Designing an antibody Fv against a PC4-like domain from Nitrospinae

The surface this binder covers is a set of beta strands and neighbouring loops, where exposed tyrosines sit among lysines, arginines and a few glutamates. It belongs to the transcriptional coactivator p15 (PC4) C-terminal domain-containing protein from Nitrospinae bacterium RIFCSPLOWO2_12_FULL_45_22. All structures and binding changes here are computed, and none has been checked by measurement.

Target: MSQENKLVAEIQKNDLEVVRVSLTEYKGKDYFDIRLYYREDGDWRPTKKGLTLAIGLLPELKKAIQALDKALTQQQKKEL

Starting Fv: VH: QVQLQQSGAELVKPGASVKISCKASGYTFTKHDMNWVKQRPGKGLEWIGQIQTSTGFVNYNGKFKGKATLTADKSSSTAYMQFSSLTSEDSAVYFCARDRPPQFDDEEYWGQGTTLTVSS VL: DIQMTQTTSSLSASLGDRVSISCRASQDVKKELNWYQQKPDGTVKLLIHYTNKLQSGVPSRFSGSGFGTDYSLTITNLEQEDIATYFCQQDFLYPLTFGAGTKLEIK

The predicted pose of the binder on its target:
Amino acid sequence: MSQENKLVAEIQKNDLEVVRVSLTEYKGKDYFDIRLYYREDGDWRPTKKGLTLAIGLLPELKKAIQALDKALTQQQKKEL
Amino acid sequence: QVQLQQSGAELVKPGASVKISCKASGYTFTKHDMNWVKQRPGKGLEWIGQIQTSTGFVNYNGKFKGKATLTADKSSSTAYMQFSSLTSEDSAVYFCARDRPPQFDDEEYWGQGTTLTVSS
Amino acid sequence: DIQMTQTTSSLSASLGDRVSISCRASQDVKKELNWYQQKPDGTVKLLIHYTNKLQSGVPSRFSGSGFGTDYSLTITNLEQEDIATYFCQQDFLYPLTFGAGTKLEIK
């Protein structure tokens, strides 16, 4: 018996939707999952909208997010 | 030309195991995930799961977790589905289907189907 | 799991007719609703994704509509090649689920 997901972080999108960042394992390999969840009957259920990547790609994702932050214009930064 | 060629029909006894193949050609195998679908007459279509061909990760329908095992071999561009402990309820036609990534105008393609008959 | 109901199991129509096939979800699927065609030889293809978006190569006489729990596929100017079984499918929540299908026959 293994845990299917370990919840690491959660971003509230609205009252009915959250984005969850999770760690997971399948057949001895480690992955991370970033996925939209929908509220159903007091529970959060995974939607098809998301991605699962091998853990070794985490440094590249960090680099991509840093590039996104750098690309924001001064007007766009006011929305932060 | 995109093609998904599935292995041939199987006639097996209850309790046996079987492995169905789906060989892809005409596209880059690891750029598309592969779905598997079960069809019994009068029961419609059931989604078994999806394998991410690039990573090997599988999203299973909970109904089939433990019954079906999805794998992919990048070197032969072939997806596999293996069943264990077969029963008559597993008699069906099984399809592989290449997904349609949302960011491209790529199409969804289905294999021709593999008939599995479990007979006592 | 989200149950998809196609109450009409078979439908007879004439060449040139307009028909509509209904699909009801057990809960709101947020327009994440697809339509598939299965020809008598068993081949399956996606016709429409996200309620009303036609796949490449699908004739414009096919259209889809709906929201919430109620969706439909409409075929106008029926042709012989439209003899098939039509399935709806939701891809809003895992597990993905299909309707039982509606078989279209031409008189």

H: and L: mark the binder's heavy and light chains, each numbered sequentially, and residues without a prefix are the target's. Each step modifies the best design so far, the incumbent, and is compared with it. The starting Fv cannot be placed reliably on the target, so its contacts are unknown.

Step 1 makes H:F57V and H:V58M in CDR-H2, where neither old residue has known contacts. As a result, predicted affinity decreases. The variant has no reliable pose either, so nothing shows which substitution is responsible.

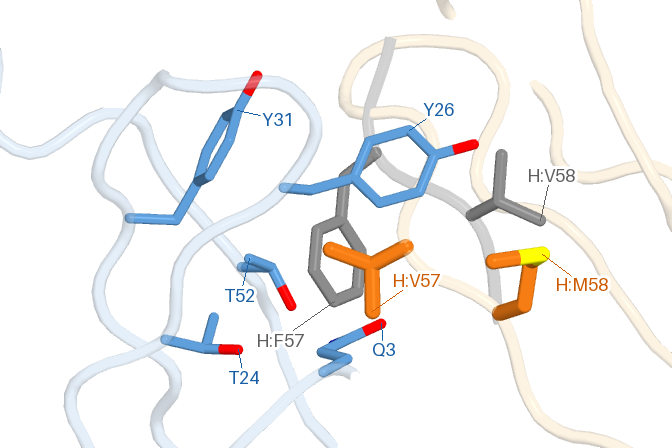
H:F57V and H:V58M with target Q3, T24, Y26, Y31 and T52; close-ups show old side chains in gray, new ones in orange and the target in blue. Only one of the repeated predictions is pictured each time, with dashes for its possible hydrogen bonds; a bond that most other predictions lack is treated as absent in the text.

Step 2 takes H:F57M alone, again with no contacts to go on. This likely makes a looser binder than the incumbent. Placement stays uncertain, but a flexible methionine may be a poor stand-in for a flat ring.

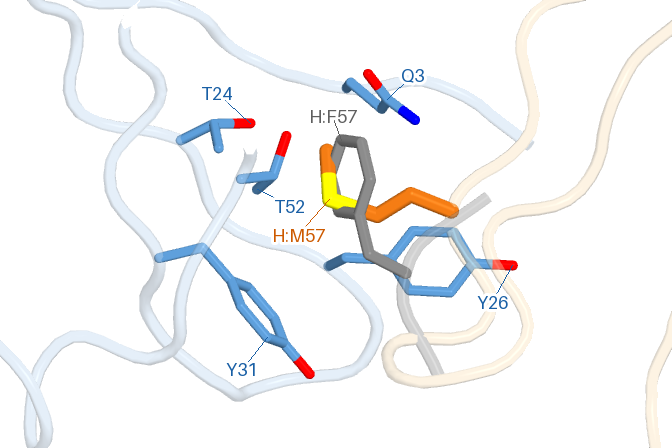
H:F57M with target T24, Y26 and Y31.

Step 3 pairs L:F92L with L:L96Y at two CDR-L3 positions whose partners are unknown. Were the binder to take these on, the predicted result would be a loss of binding. No dependable pose emerges to explain it.

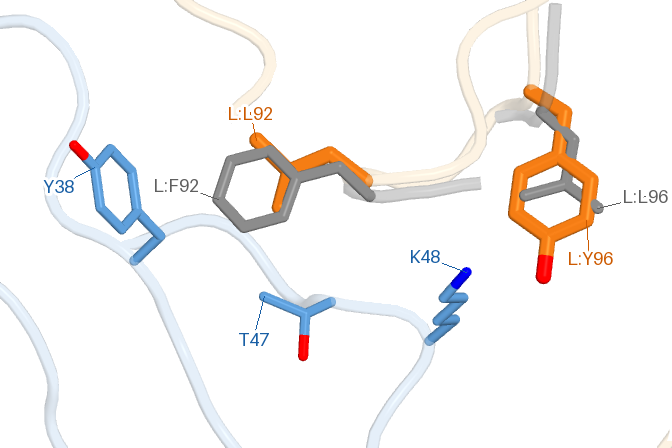
L:F92L and L:L96Y with target Y38, T47 and K48.

Step 4 looks at L:Y94R, replacing a CDR-L3 tyrosine with no established contacts. The prediction is that it reduces binding. The pose remains unsettled, and either the lost ring or the added charge could be the cause.

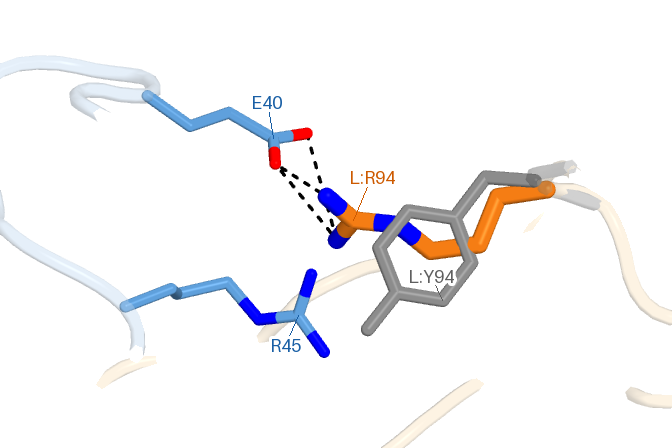
L:Y94R with target E40 and R45, the old binder overlaid on the new pose.

Step 5 makes L:K30F in CDR-L1, where the lysine has no known partner. As a result, predicted affinity roughly holds. The phenylalanine does not settle the pose, and the starting Fv remains the incumbent.

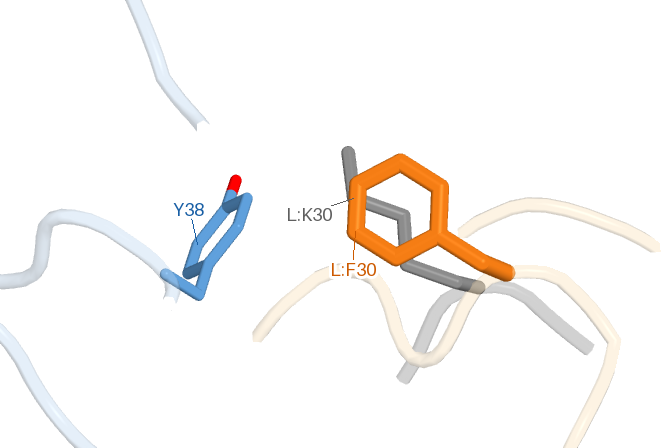
L:K30F with target Y38.

Step 6 combines L:F92L and L:L93Y, two CDR-L3 neighbours with unknown contacts. They likely make a tighter binder, and this becomes the incumbent. There is now a credible pose: L:L92 forms a backbone-to-backbone hydrogen bond with K48 and rests against K49, while L:Y93 lies against Y38 and T47. L:F92L also appears in step 3, which points toward the new tyrosine, though neither substitution is tested alone here.

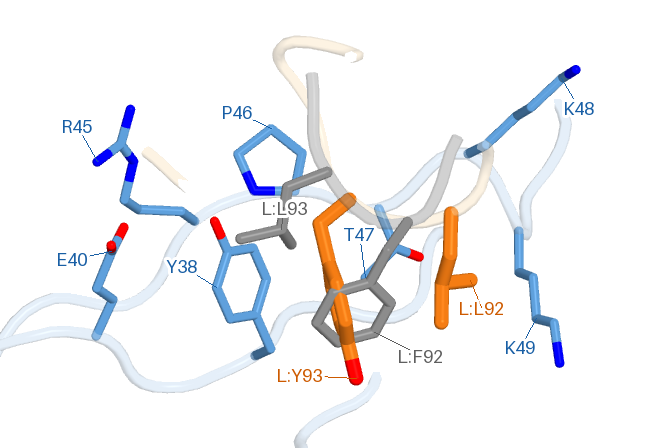
L:F92L and L:L93Y with target Y38, T47, K48 and K49.

Step 7 tries H:V58R and L:Y93S. H:V58 touches Y26 and makes a backbone hydrogen bond to Q3, and L:Y93 contacts Y38 and T47. Adopting both would bring a large predicted loss of binding. The pose is no longer reliable. Serine probably cannot fill the ring's space, but the bulky arginine may contribute too.

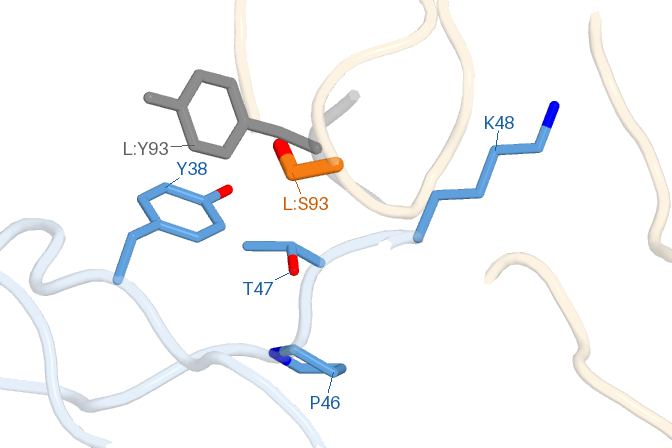
L:Y93S with target Y38 and T47, overlaid on the earlier pose.

Step 8 looks at L:K30E with L:Y94E. L:K30 has a salt bridge to E17, while L:Y94 lies along P46, T47 and K48 and bonds backbone to backbone with P46. The predicted call is sharply reduced binding, with no trustworthy pose. Putting an acid opposite E17 and removing the ring are both plausible causes.

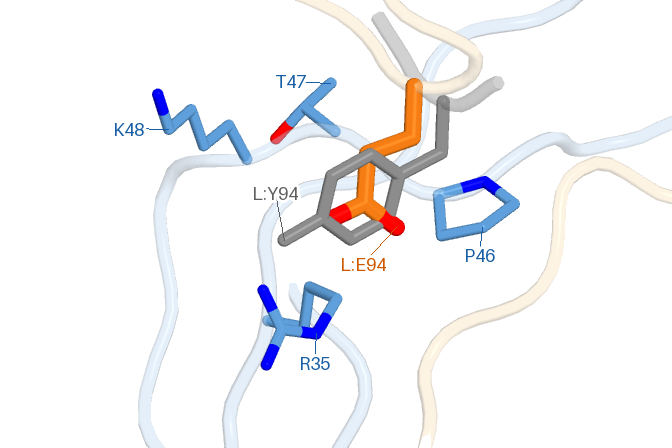
L:Y94E with target R35, P46, T47 and K48.

Step 9 makes L:Y94D alone, replacing that same tyrosine along P46 to K48. As a result, predicted affinity falls steeply, and the model cannot place the binder. An acid might seem suited to this basic stretch, but arginine also fares badly here, so the broad aromatic surface probably matters more than charge.

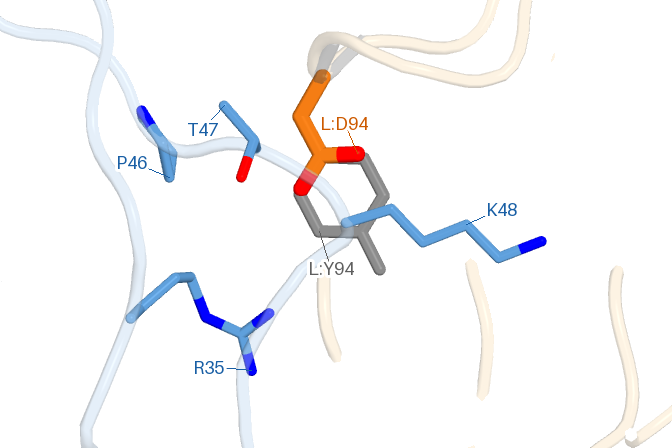
L:Y94D with target R35, P46, T47 and K48, overlaid on the earlier pose.

Step 10 pairs H:G56N with L:Y93T. The glycine only grazes Y26 and Y31, and the tyrosine sits against Y38 and T47. Together they likely make a much looser binder. The pose again becomes uncertain, which fits a need for the ring at L:93, although the asparagine's share is unknown.

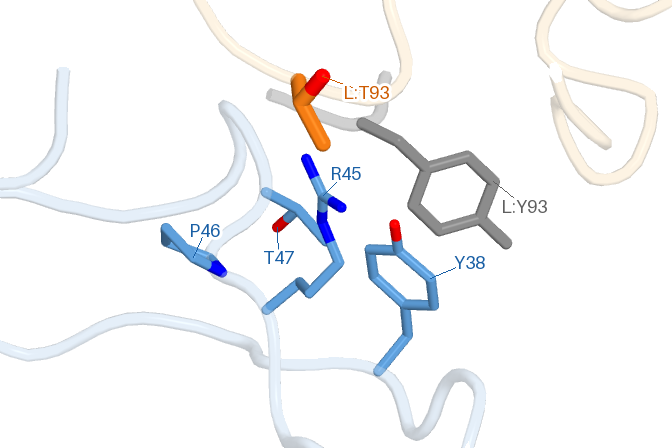
L:Y93T with target Y38, R45, P46 and T47.

Step 11 tries H:G56L and H:F57Y. Next to the glycine's slight contact with Y26 and Y31, H:F57 nestles among Q3, T24, Y26, Y31 and T52. Taking on both would improve predicted binding, so they enter the incumbent. H:L56 only brushes Y26, K29 and Y31. H:Y57 keeps all the ring's partners except Q3, and H:Q52 gains a hydrogen bond to T52. The loop may be seated better, but the credit cannot be divided.

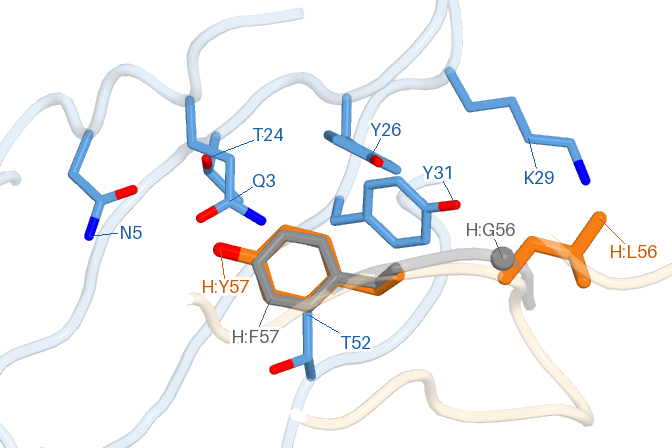
H:G56L and H:F57Y with target T24, Y26, K29, Y31 and T52.

Step 12 looks at H:Y57G with L:P95V. The tyrosine covers T24, Y26, Y31 and T52, and the proline lightly touches R45. The prediction is greatly reduced binding, without a dependable pose. Glycine presumably leaves that aromatic patch bare, and losing proline may also loosen CDR-L3.

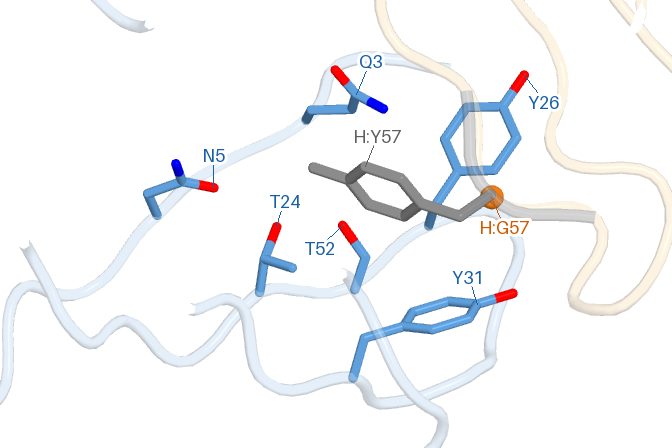
H:Y57G with target T24, Y26, Y31 and T52, overlaid on the earlier pose.

Step 13 makes H:Y57S and L:Y94S. H:Y57 occupies the same patch, and L:Y94 lies along P46 to K48, with backbone hydrogen bonds to Y38 and P46. As a result, predicted affinity drops heavily, and no reliable placement survives. Serine keeps a hydroxyl at each site, so the loss of one or both rings is the likely cause.

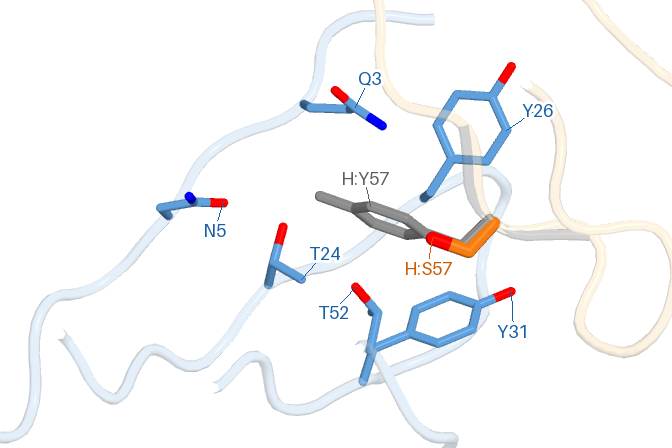
H:Y57S with target T24, Y26, Y31 and T52, overlaid on the earlier pose.

Step 14 takes H:P101E in CDR-H3, where the proline has no consistent contact with the target. It likely makes a tighter binder and is carried forward. The glutamate has no steady partner either, so contacts do not explain the gain. Altered loop flexibility or long-range attraction to the basic surface are only guesses.

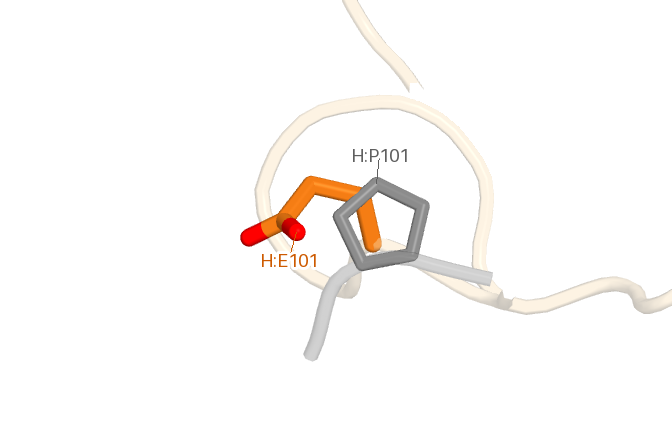
H:P101E, with no target residue near enough to draw.

Step 15 tries L:Y93I, replacing the ring against Y38 and T47. Were the binder to adopt it, the expected result would be a large loss of binding. Isoleucine touches R45 and T47 but not Y38. L:K30 and L:L92 now contact Y38 and L:Q27 meets E40, while L:L92 leaves K49 and L:D1 loses its backbone hydrogen bond to E40. The light chain seems to reseat less favorably, suggesting that hydrophobicity alone cannot replace the tyrosine.

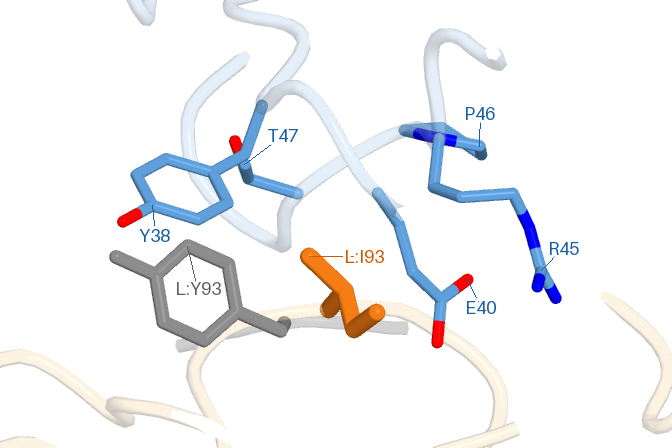
L:Y93I with target Y38, E40, R45, P46 and T47.

Step 16 looks at H:V58A, where the valine rests on Y26. The predicted call is enhanced binding, making this the incumbent. Alanine still touches Y26, so contacts offer no clear explanation. A smaller side chain may fit more easily, consistent with the poorer methionine and arginine variants, though both carry second substitutions.

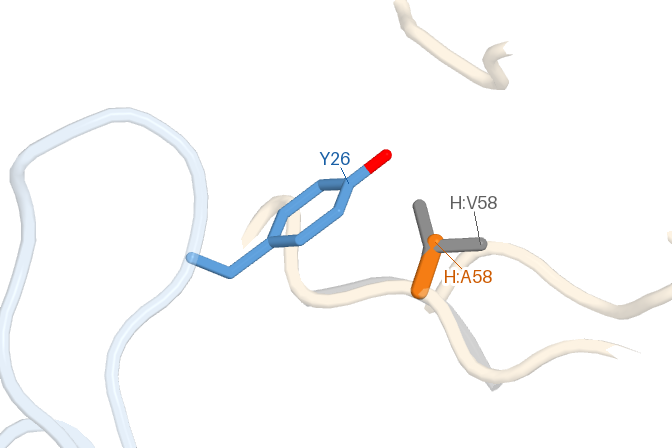
H:V58A with target Y26.

That last incumbent is the best design overall, carrying H:G56L, H:F57Y, H:V58A, H:P101E, L:F92L and L:L93Y. It is predicted to bind far better than the start, with a confidently modelled interface.

Final Fv: VH: QVQLQQSGAELVKPGASVKISCKASGYTFTKHDMNWVKQRPGKGLEWIGQIQTSTLYANYNGKFKGKATLTADKSSSTAYMQFSSLTSEDSAVYFCARDREPQFDDEEYWGQGTTLTVSS VL: DIQMTQTTSSLSASLGDRVSISCRASQDVKKELNWYQQKPDGTVKLLIHYTNKLQSGVPSRFSGSGFGTDYSLTITNLEQEDIATYFCQQDLYYPLTFGAGTKLEIK

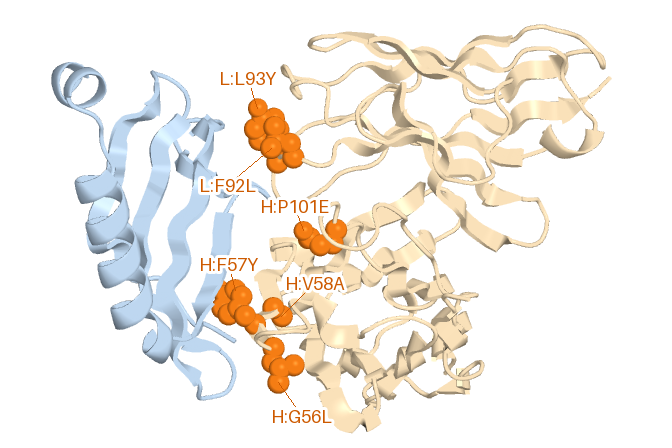
The final complex, with the target in pale blue, the binder in pale orange and side chains that differ from the start as orange spheres.

The predictions favor aromatic rings on two patches of this target. On the first, CDR-L3 runs along P46 to K49, held by backbone hydrogen bonds from L:L92 and L:Y94. Tyrosine is preferred at L:93, against Y38 and T47, and at L:94, along P46 to K48. The second patch, made of T24, Y26, Y31 and T52, favors a ring at H:57 with a small neighbour at H:58. Around it, H:Q52 hydrogen-bonds to T52, H:T55 to Y31, and framework H:Y60 and H:L70 to Y26.

The model also pairs opposite charges: H:D99 and L:D91 with K48, L:E32 with K49, L:D1 with R45, and L:K30 with E17. Their individual worth is not established, and L:D1 also sits near the like-charged E40. Glutamate is favored over proline at H:101 for reasons that remain unclear.

What the predictions disfavor most is trading the rings at H:57, L:93 or L:94 for small, aliphatic or charged side chains, even where a charge looks complementary. Large side chains at H:58 and an acid facing E17 also look risky, though that evidence comes only from paired substitutions.